A phenylalanine on a helix, close to an exposed β-strand edge, marked the binding site on this target, a bacterial Pleckstrin homology domain-containing protein from Bacteroidota.

Target sequence: MPIDLLTEFSVTEKVINEDGKELFEMFLAKEEPIVLFYRHTRDKVIFTDRKIIAIDIQGLTGKKKEFRMFPYSKITSYSVETAGTFDWDSDLKIWVSGVGVFGVKLGKKIDIKEIGKFLSEKVK

Starting minibinder, 69 residues: QSEEELEKFKRLIKKLIDLADGVTIRVRIDEEDGWFELEIFMPDDNDIEYPDIDIDELEELVEELEEEQ

Predicted complex (target, then binder):
């Protein structure tokens, strides 16, 4: 079955110190820790205890933003594809009930196995 | 939309997230032109969609959820 991506993000760096948390803090419930946080330029993908938050910062001034939040309970499946010999990007796809397919290109510094292990623990 | 309206929107979203687990949300904010768009997909068994909910509707939804507490 052909896959039509709803949107696609690209991330190349893992954030360790919660730098930039203020951008999406209003979307965190009480007692909802950040578990994994990845970024590139103006794209951010955050895995919290409860959901994935994807952020697209747009415009020359960065004053246009799009936030998407996908609870793990609404994720029906996911796929993880490592880069081939001549492709440098890995590929993560997440199917969201009622919404569609969310795609993330992962730079070579990103440990795709930690994402896969985390999702295997959160997505039933 | 004014800064006051944007701040009310942010407060209501925070309440929604605290009150309802499993909510799928798409938010677009344009601080230069002063508008926002909100799409909500509730976790209830019917998978109710709010493809363009406004601030008054969001407030009503939050109030209903608060009463269910």
């Amino acid at each position: 079955m052909p896959i039509d991506l709803l949107t696609e993000f690209s991330v190349t760096e893992k954030v360790i110190n919660e730098d930039g948390k203020e951008l999406f803090e209003m979307f965190l419930a009480k007692e909802e820790p950040i578990v994994l946080f990845y970024r590139h330029t103006r794209d951010k993908v955050i895995f919290t205890d409860r959901k994935i938050i994807a952020i697209d910062i747009q415009g020359l001034t960065g004053k246009k933003k799009e936030f998407r939040m996908f609870p793990y309970s609404k994720i029906t499946s996911y796929s993880v594809e490592t880069a081939g010999t001549f492709d440098w990007d890995s590929d993560l796809k997440i199917w969201v009930s009622g919404v569609g397919v969310f795609g993330v290109k992962l730079g070579k510094k990103i440990d795709i196995k930690e994402i896969g292990k985390f999702l295997s623990e959160k997505v039933k | 939309q004014s800064e006051e309206e944007l701040e009310k929107f942010k407060r209501l979203i925070k309440k929604l997230i605290d009150l309802a687990d499993g909510v799928t949300i798409r938010v677009r904010i344009d601080e230069e032109d002063g508008w926002f768009e909100l799409e909500i997909f509730m976790p209830d068994d019917n998978d109710i969609e709010y493809p363009d909910i406004d601030i008054d509707e969001l407030e009503e939804l939050v109030e209903e959820l608060e009463e269910e507490q």

All structures and binding effects described here came from computation, not experiment.

The binder's first helix lay against that phenylalanine, target Phe27, and its neighbours, while its first strand and the following loop paired with the backbone of target Lys63, Lys65, Phe67 and Met69. Each variant was made from, and compared with, the best design so far, called the template.

Asp45→Pro seemed to leave predicted affinity intact. Neither residue at this third-strand position kept a steady hold on the target. Binder Gly22 gained a backbone hydrogen bond to target Lys74, without evident benefit, and the template stayed unchanged.

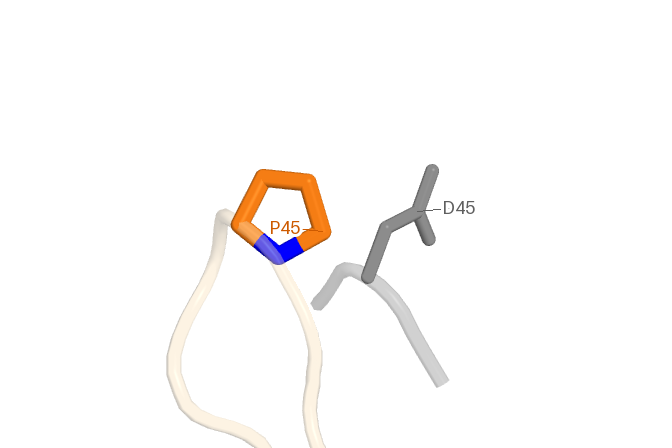
Asp45→Pro, with the old binder overlaid on the new pose: old side chain gray, new orange, and target residues (blue in close-ups) too distant to draw. Only one of the repeated predictions is pictured each time, with dashes for its possible hydrogen bonds; only those that persist from model to model count as bonds in the text.

The variant with Lys14→Arg and Glu32→Lys came out near parity in predicted affinity and was not kept. In the first helix, arginine still lay against target Met26 but lacked lysine's hydrogen bond to the target Leu28 backbone. Loop position 32 touched target Lys63 with either charge, suggesting that charge mattered little there.

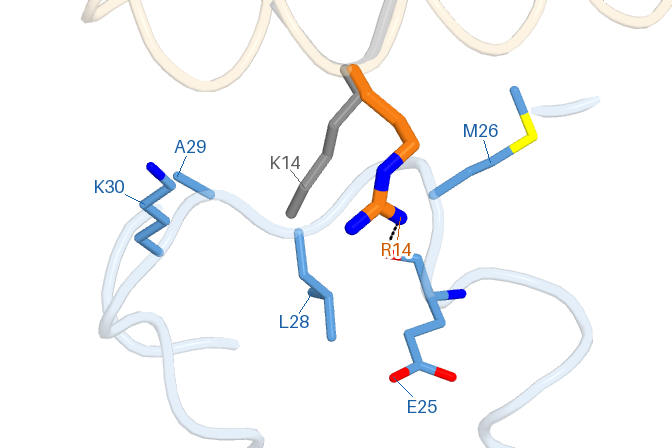
Lys14→Arg beside target Glu25, Met26 and Leu28.

The predicted binding outcome for Ile17→Arg, relative to the template, was a loss. This first-helix position still contacted target Phe27, Leu28 and Ala29, and arginine added hydrogen bonds to the target backbone at Met26 and Leu28. However, binder Lys14 and Asp18 lost their own bonds to that backbone, and a charge probably suited this nonpolar patch poorly.

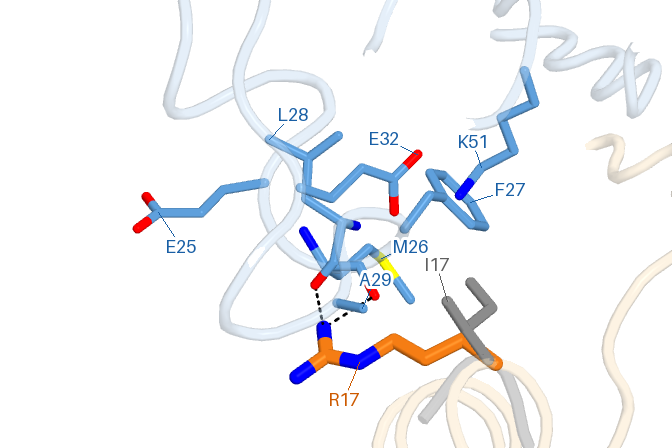
Ile17→Arg among target Met26, Phe27, Leu28 and Ala29.

Val23→Ser with Thr24→Val appeared to enhance modelled affinity, and this variant became the template. Loop position 23 only grazed target Met69 and Pro71, before and after. On the first strand, threonine had touched target Phe70, whereas valine also reached Pro71, Lys74 and Val99. Broader nonpolar packing may have helped, but the paired replacements could not be credited separately.

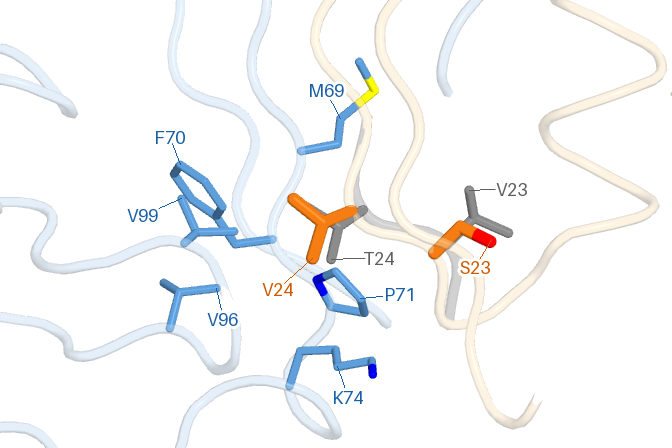
Val23→Ser and Thr24→Val near target Met69, Phe70, Pro71, Lys74 and Val99.

Variant Glu32→Ala gave roughly equal predicted affinity and was set aside. The loop glutamate had hydrogen-bonded to target Thr61 and rested against Lys63, while alanine merely brushed the latter. An exposed hydrogen bond often earns little, since water can substitute for it.

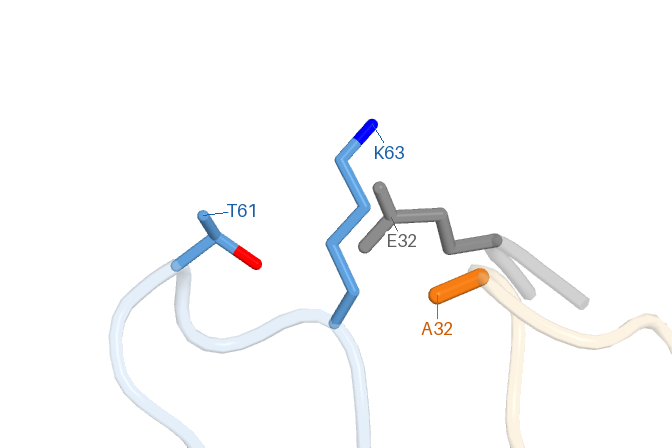
Glu32→Ala beside target Thr61 and Lys63.

For Lys10→Phe with Arg26→Trp, the computed result against the template was a loss. In the first helix, phenylalanine added target Phe27 to the existing Met26 contact. On the first strand, tryptophan stayed against target Arg68 but gave up the salt bridge to target Glu66. Binder Ile17 and Asp18 also lost contacts. The missing charge pair was a plausible cause, though either replacement could have been responsible.

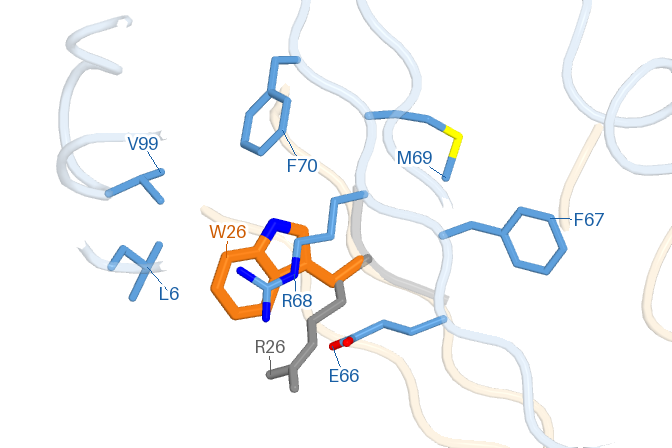
Arg26→Trp with target Glu66, Arg68 and Phe70.

Val27→Met seemed to diminish predicted affinity. The first-strand valine had nestled against target Phe27 and Phe67. Methionine kept the backbone bond to Phe67 but no longer packed against it, and binder Ile17 lost touch with target Leu28 and Ala29. The longer side chain may have nudged the binder's helix out of place.

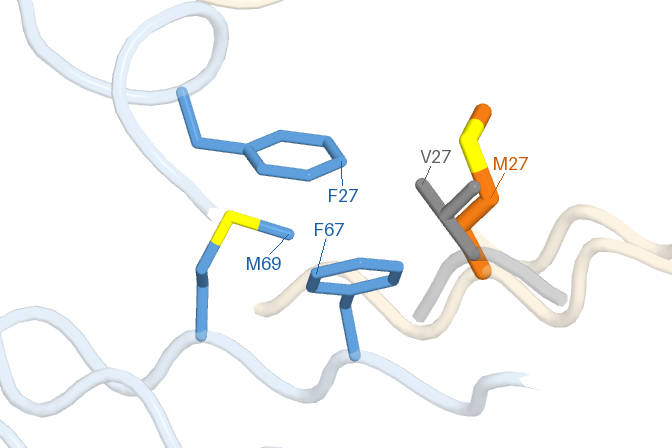
Val27→Met facing target Phe27, Phe67 and Met69.

Variant Ile13→Met brought a predicted affinity gain and became the template. In the first helix, isoleucine had touched only target Phe27, while methionine spanned Met26 as well. Binder Lys14 gained a hydrogen bond to the target Glu25 backbone, although binder Ile17 and Glu32 shed contacts. A flexible, unbranched side chain perhaps followed this nonpolar surface more closely.

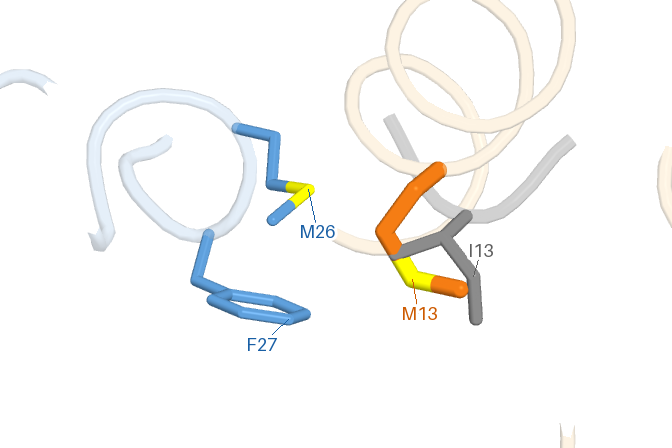
Ile13→Met against target Met26 and Phe27.

The modelled outcome for Glu64→Lys, compared with the new template, was a loss. Neither side chain on the second helix made lasting contact with the target. Elsewhere, binder Ile17 regained target Leu28 and binder Glu31 stopped resting on target Lys63, shifts that did not clearly explain the result.

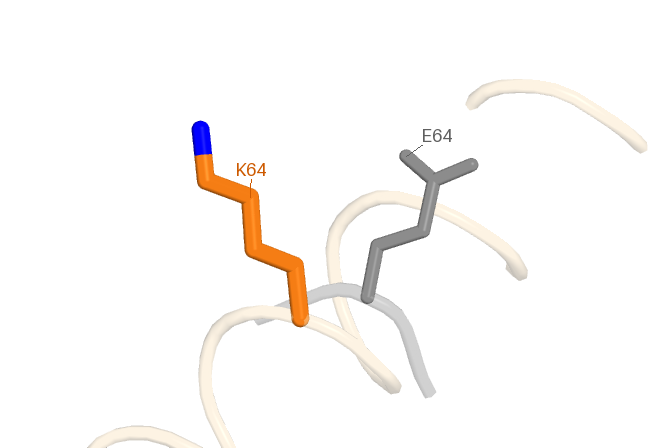
Glu64→Lys, with no target residue near enough to draw.

Val27→Phe appeared to weaken predicted binding. Like valine, the new first-strand ring contacted target Phe27 and Phe67, and the backbone pairing survived, so the contacts alone gave no reason. Since methionine had also fared worse, the space probably suited a small, β-branched residue, a shape that also favors strands.

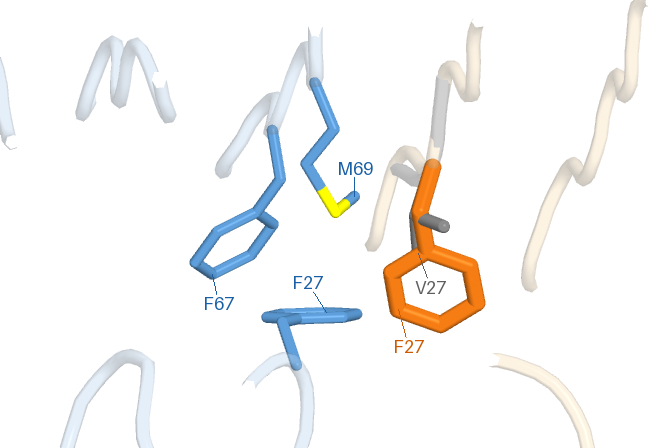
Binder Val27→Phe facing target Phe27, Phe67 and Met69.

Variant Val24→Tyr landed near predicted parity, and valine stayed. Tyrosine on the first strand retained target Phe70 and Val99, lost Pro71 and Lys74, and hydrogen-bonded to target Arg68. Either the exchanges balanced or the position was simply tolerant.

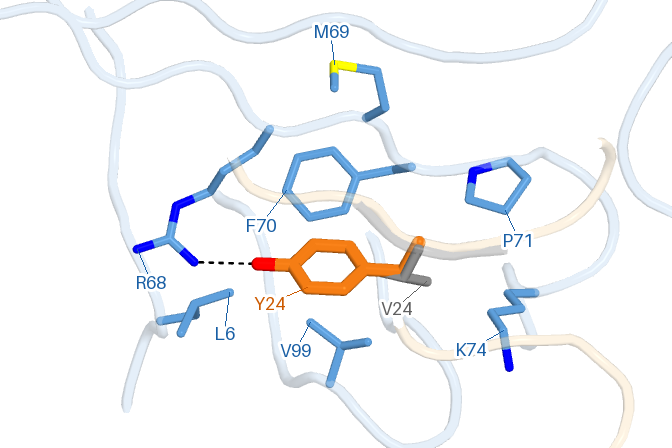
Val24→Tyr among target Arg68, Phe70, Pro71, Lys74 and Val99.

For Lys14→Glu with Asp30→Gln, the predicted outcome against the template was a large loss. The first-helix lysine had donated hydrogen bonds to the backbone of target Glu25 and Leu28. Glutamate could not do so and only leaned on target Met26, possibly repelled by the nearby carbonyls and acidic Glu25. First-strand position 30 touched target Lys64 either way. That made position 14 the likelier cause, although no variant isolated it.

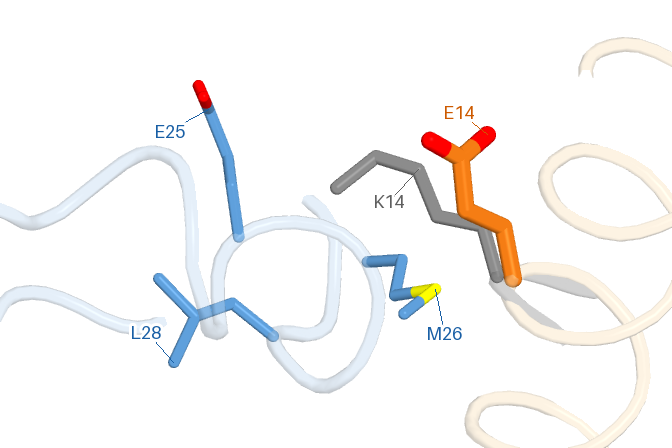
Lys14→Glu beside target Glu25, Met26 and Leu28.

Asp54→Thr seemed to enhance computed affinity and was carried into the template. This loop position had no stable target contact in either form. Binder Ile17 regained its contact with target Leu28, but how the replacement helped remained unclear.

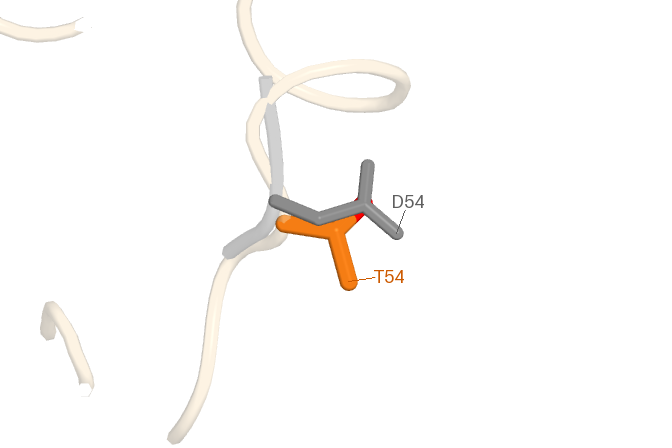
Asp54→Thr, with no target residue within drawing range.

The variant combining Ile29→Met and Glu31→Asp showed a predicted affinity loss. First-strand methionine kept the backbone bond to target Lys65 and the packing against Phe67, and also reached target Met26. The loop aspartate preserved the backbone bond to target Lys63 and the salt bridge to Lys65. With these contacts intact, the cost may have come from losing β-branching or shortening the acid's reach.

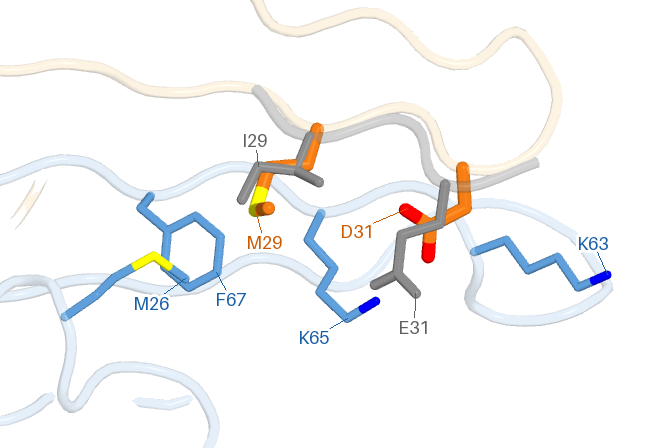
Ile29→Met and Glu31→Asp with target Met26, Lys63, Lys65 and Phe67.

The computed outcome for Val24→Thr was about a wash, so the template kept valine. Restoring threonine to the first strand left only target Phe70 in contact, dropping Pro71, Lys74 and Val99. Valine's wider packing thus seemed dispensable here, and binder Ser23 may have contributed to the earlier paired gain.

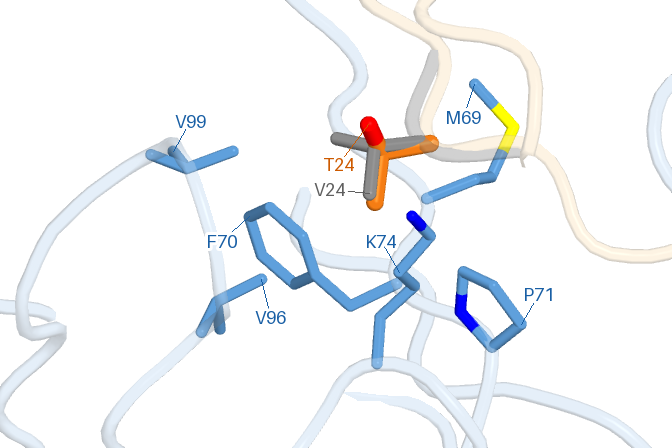
Val24→Thr near target Phe70, Pro71, Lys74 and Val99.

Phe41→Trp appeared to diminish modelled affinity. Neither ring on the second strand touched the target consistently, so interface contacts offered no explanation. The bulkier indole might have disturbed the binder's own packing.

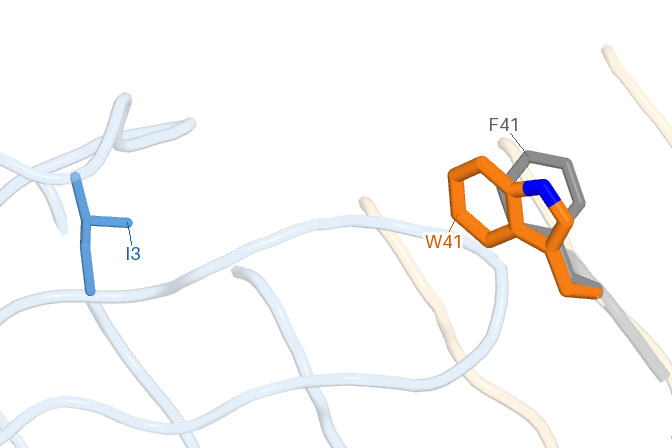
Phe41→Trp with target Ile3.

Variant Arg28→Ile yielded approximate parity in predicted affinity and was not adopted. The first-strand arginine had rested on target Glu66 without a salt bridge, and isoleucine touched both Glu66 and target Lys64. Positive charge was apparently unnecessary at this position.

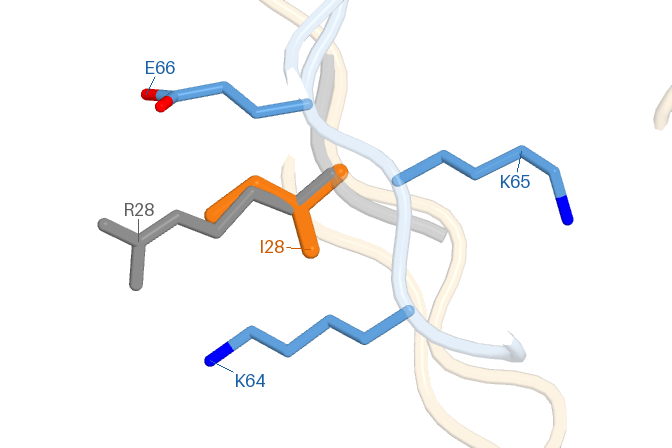
Arg28→Ile across from target Lys64, Lys65 and Glu66.

For Glu32→Gln, predicted binding was essentially level with the template, which stayed unchanged. Both loop residues only skimmed target Thr61, Lys63 and Lys64. As with lysine and alanine, the result suggested a peripheral position with little side-chain preference.

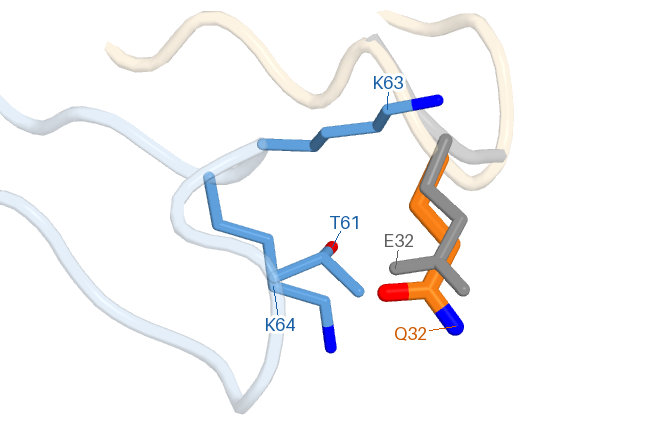
Glu32→Gln near target Thr61, Lys63 and Lys64.

Asp18→Pro seemed to leave computed affinity about intact and was not carried forward. The first-helix aspartate had touched target Ala29 and Lys30 and hydrogen-bonded to the latter's backbone. Proline kept none of this, and the salt bridge from binder Asp21 to target Arg50 also disappeared. These contacts at the rim probably contributed little.

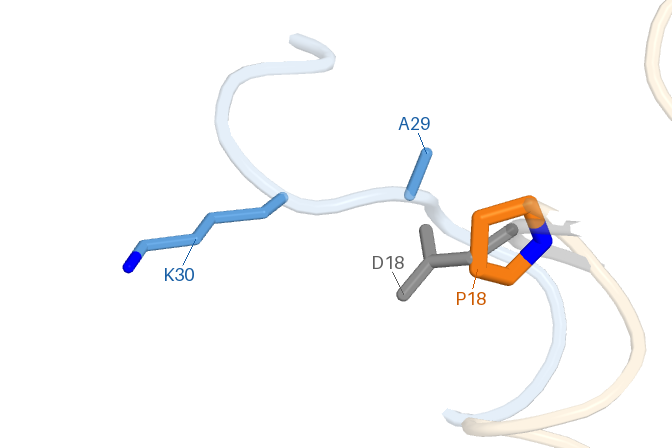
Asp18→Pro beside target Ala29 and Lys30.

The best design overall carried Ile13→Met, Val23→Ser, Thr24→Val and Asp54→Thr. It was predicted to bind far better than the starting design, and its interface was modelled with confidence.

Final sequence: QSEEELEKFKRLMKKLIDLADGSVIRVRIDEEDGWFELEIFMPDDNDIEYPDITIDELEELVEELEEEQ

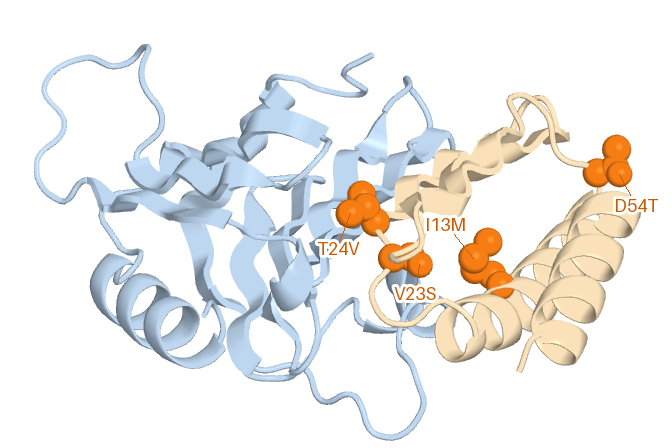
The final complex, with the target pale blue, the binder pale orange and side chains that differ from the start as orange spheres.

Overall, the predictions favored a binder that paired a strand with the target edge from Lys63 to Met69 and covered target Met26, Phe27 and Phe67 with well-fitted nonpolar side chains. On the binder, that meant methionine at 13, isoleucine at 17 and compact valine at 27. With less certainty, because the evidence came from paired replacements, they favored a positive hydrogen-bond donor at 14, arginine at 26 opposite target Glu66, and isoleucine at 29 with glutamate at 31 near target Lys65. Binder Ser23 with Val24 also helped, although position 24 accepted threonine and tyrosine, and positions 18, 28 and 32 tolerated the replacements tried.

The predictions disfavored arginine at binder position 17, larger side chains at 27 and, most likely, an acid at 14. Away from the interface, they preferred binder Thr54, Phe41 and Glu64 to the alternatives tried, for reasons the contacts did not reveal.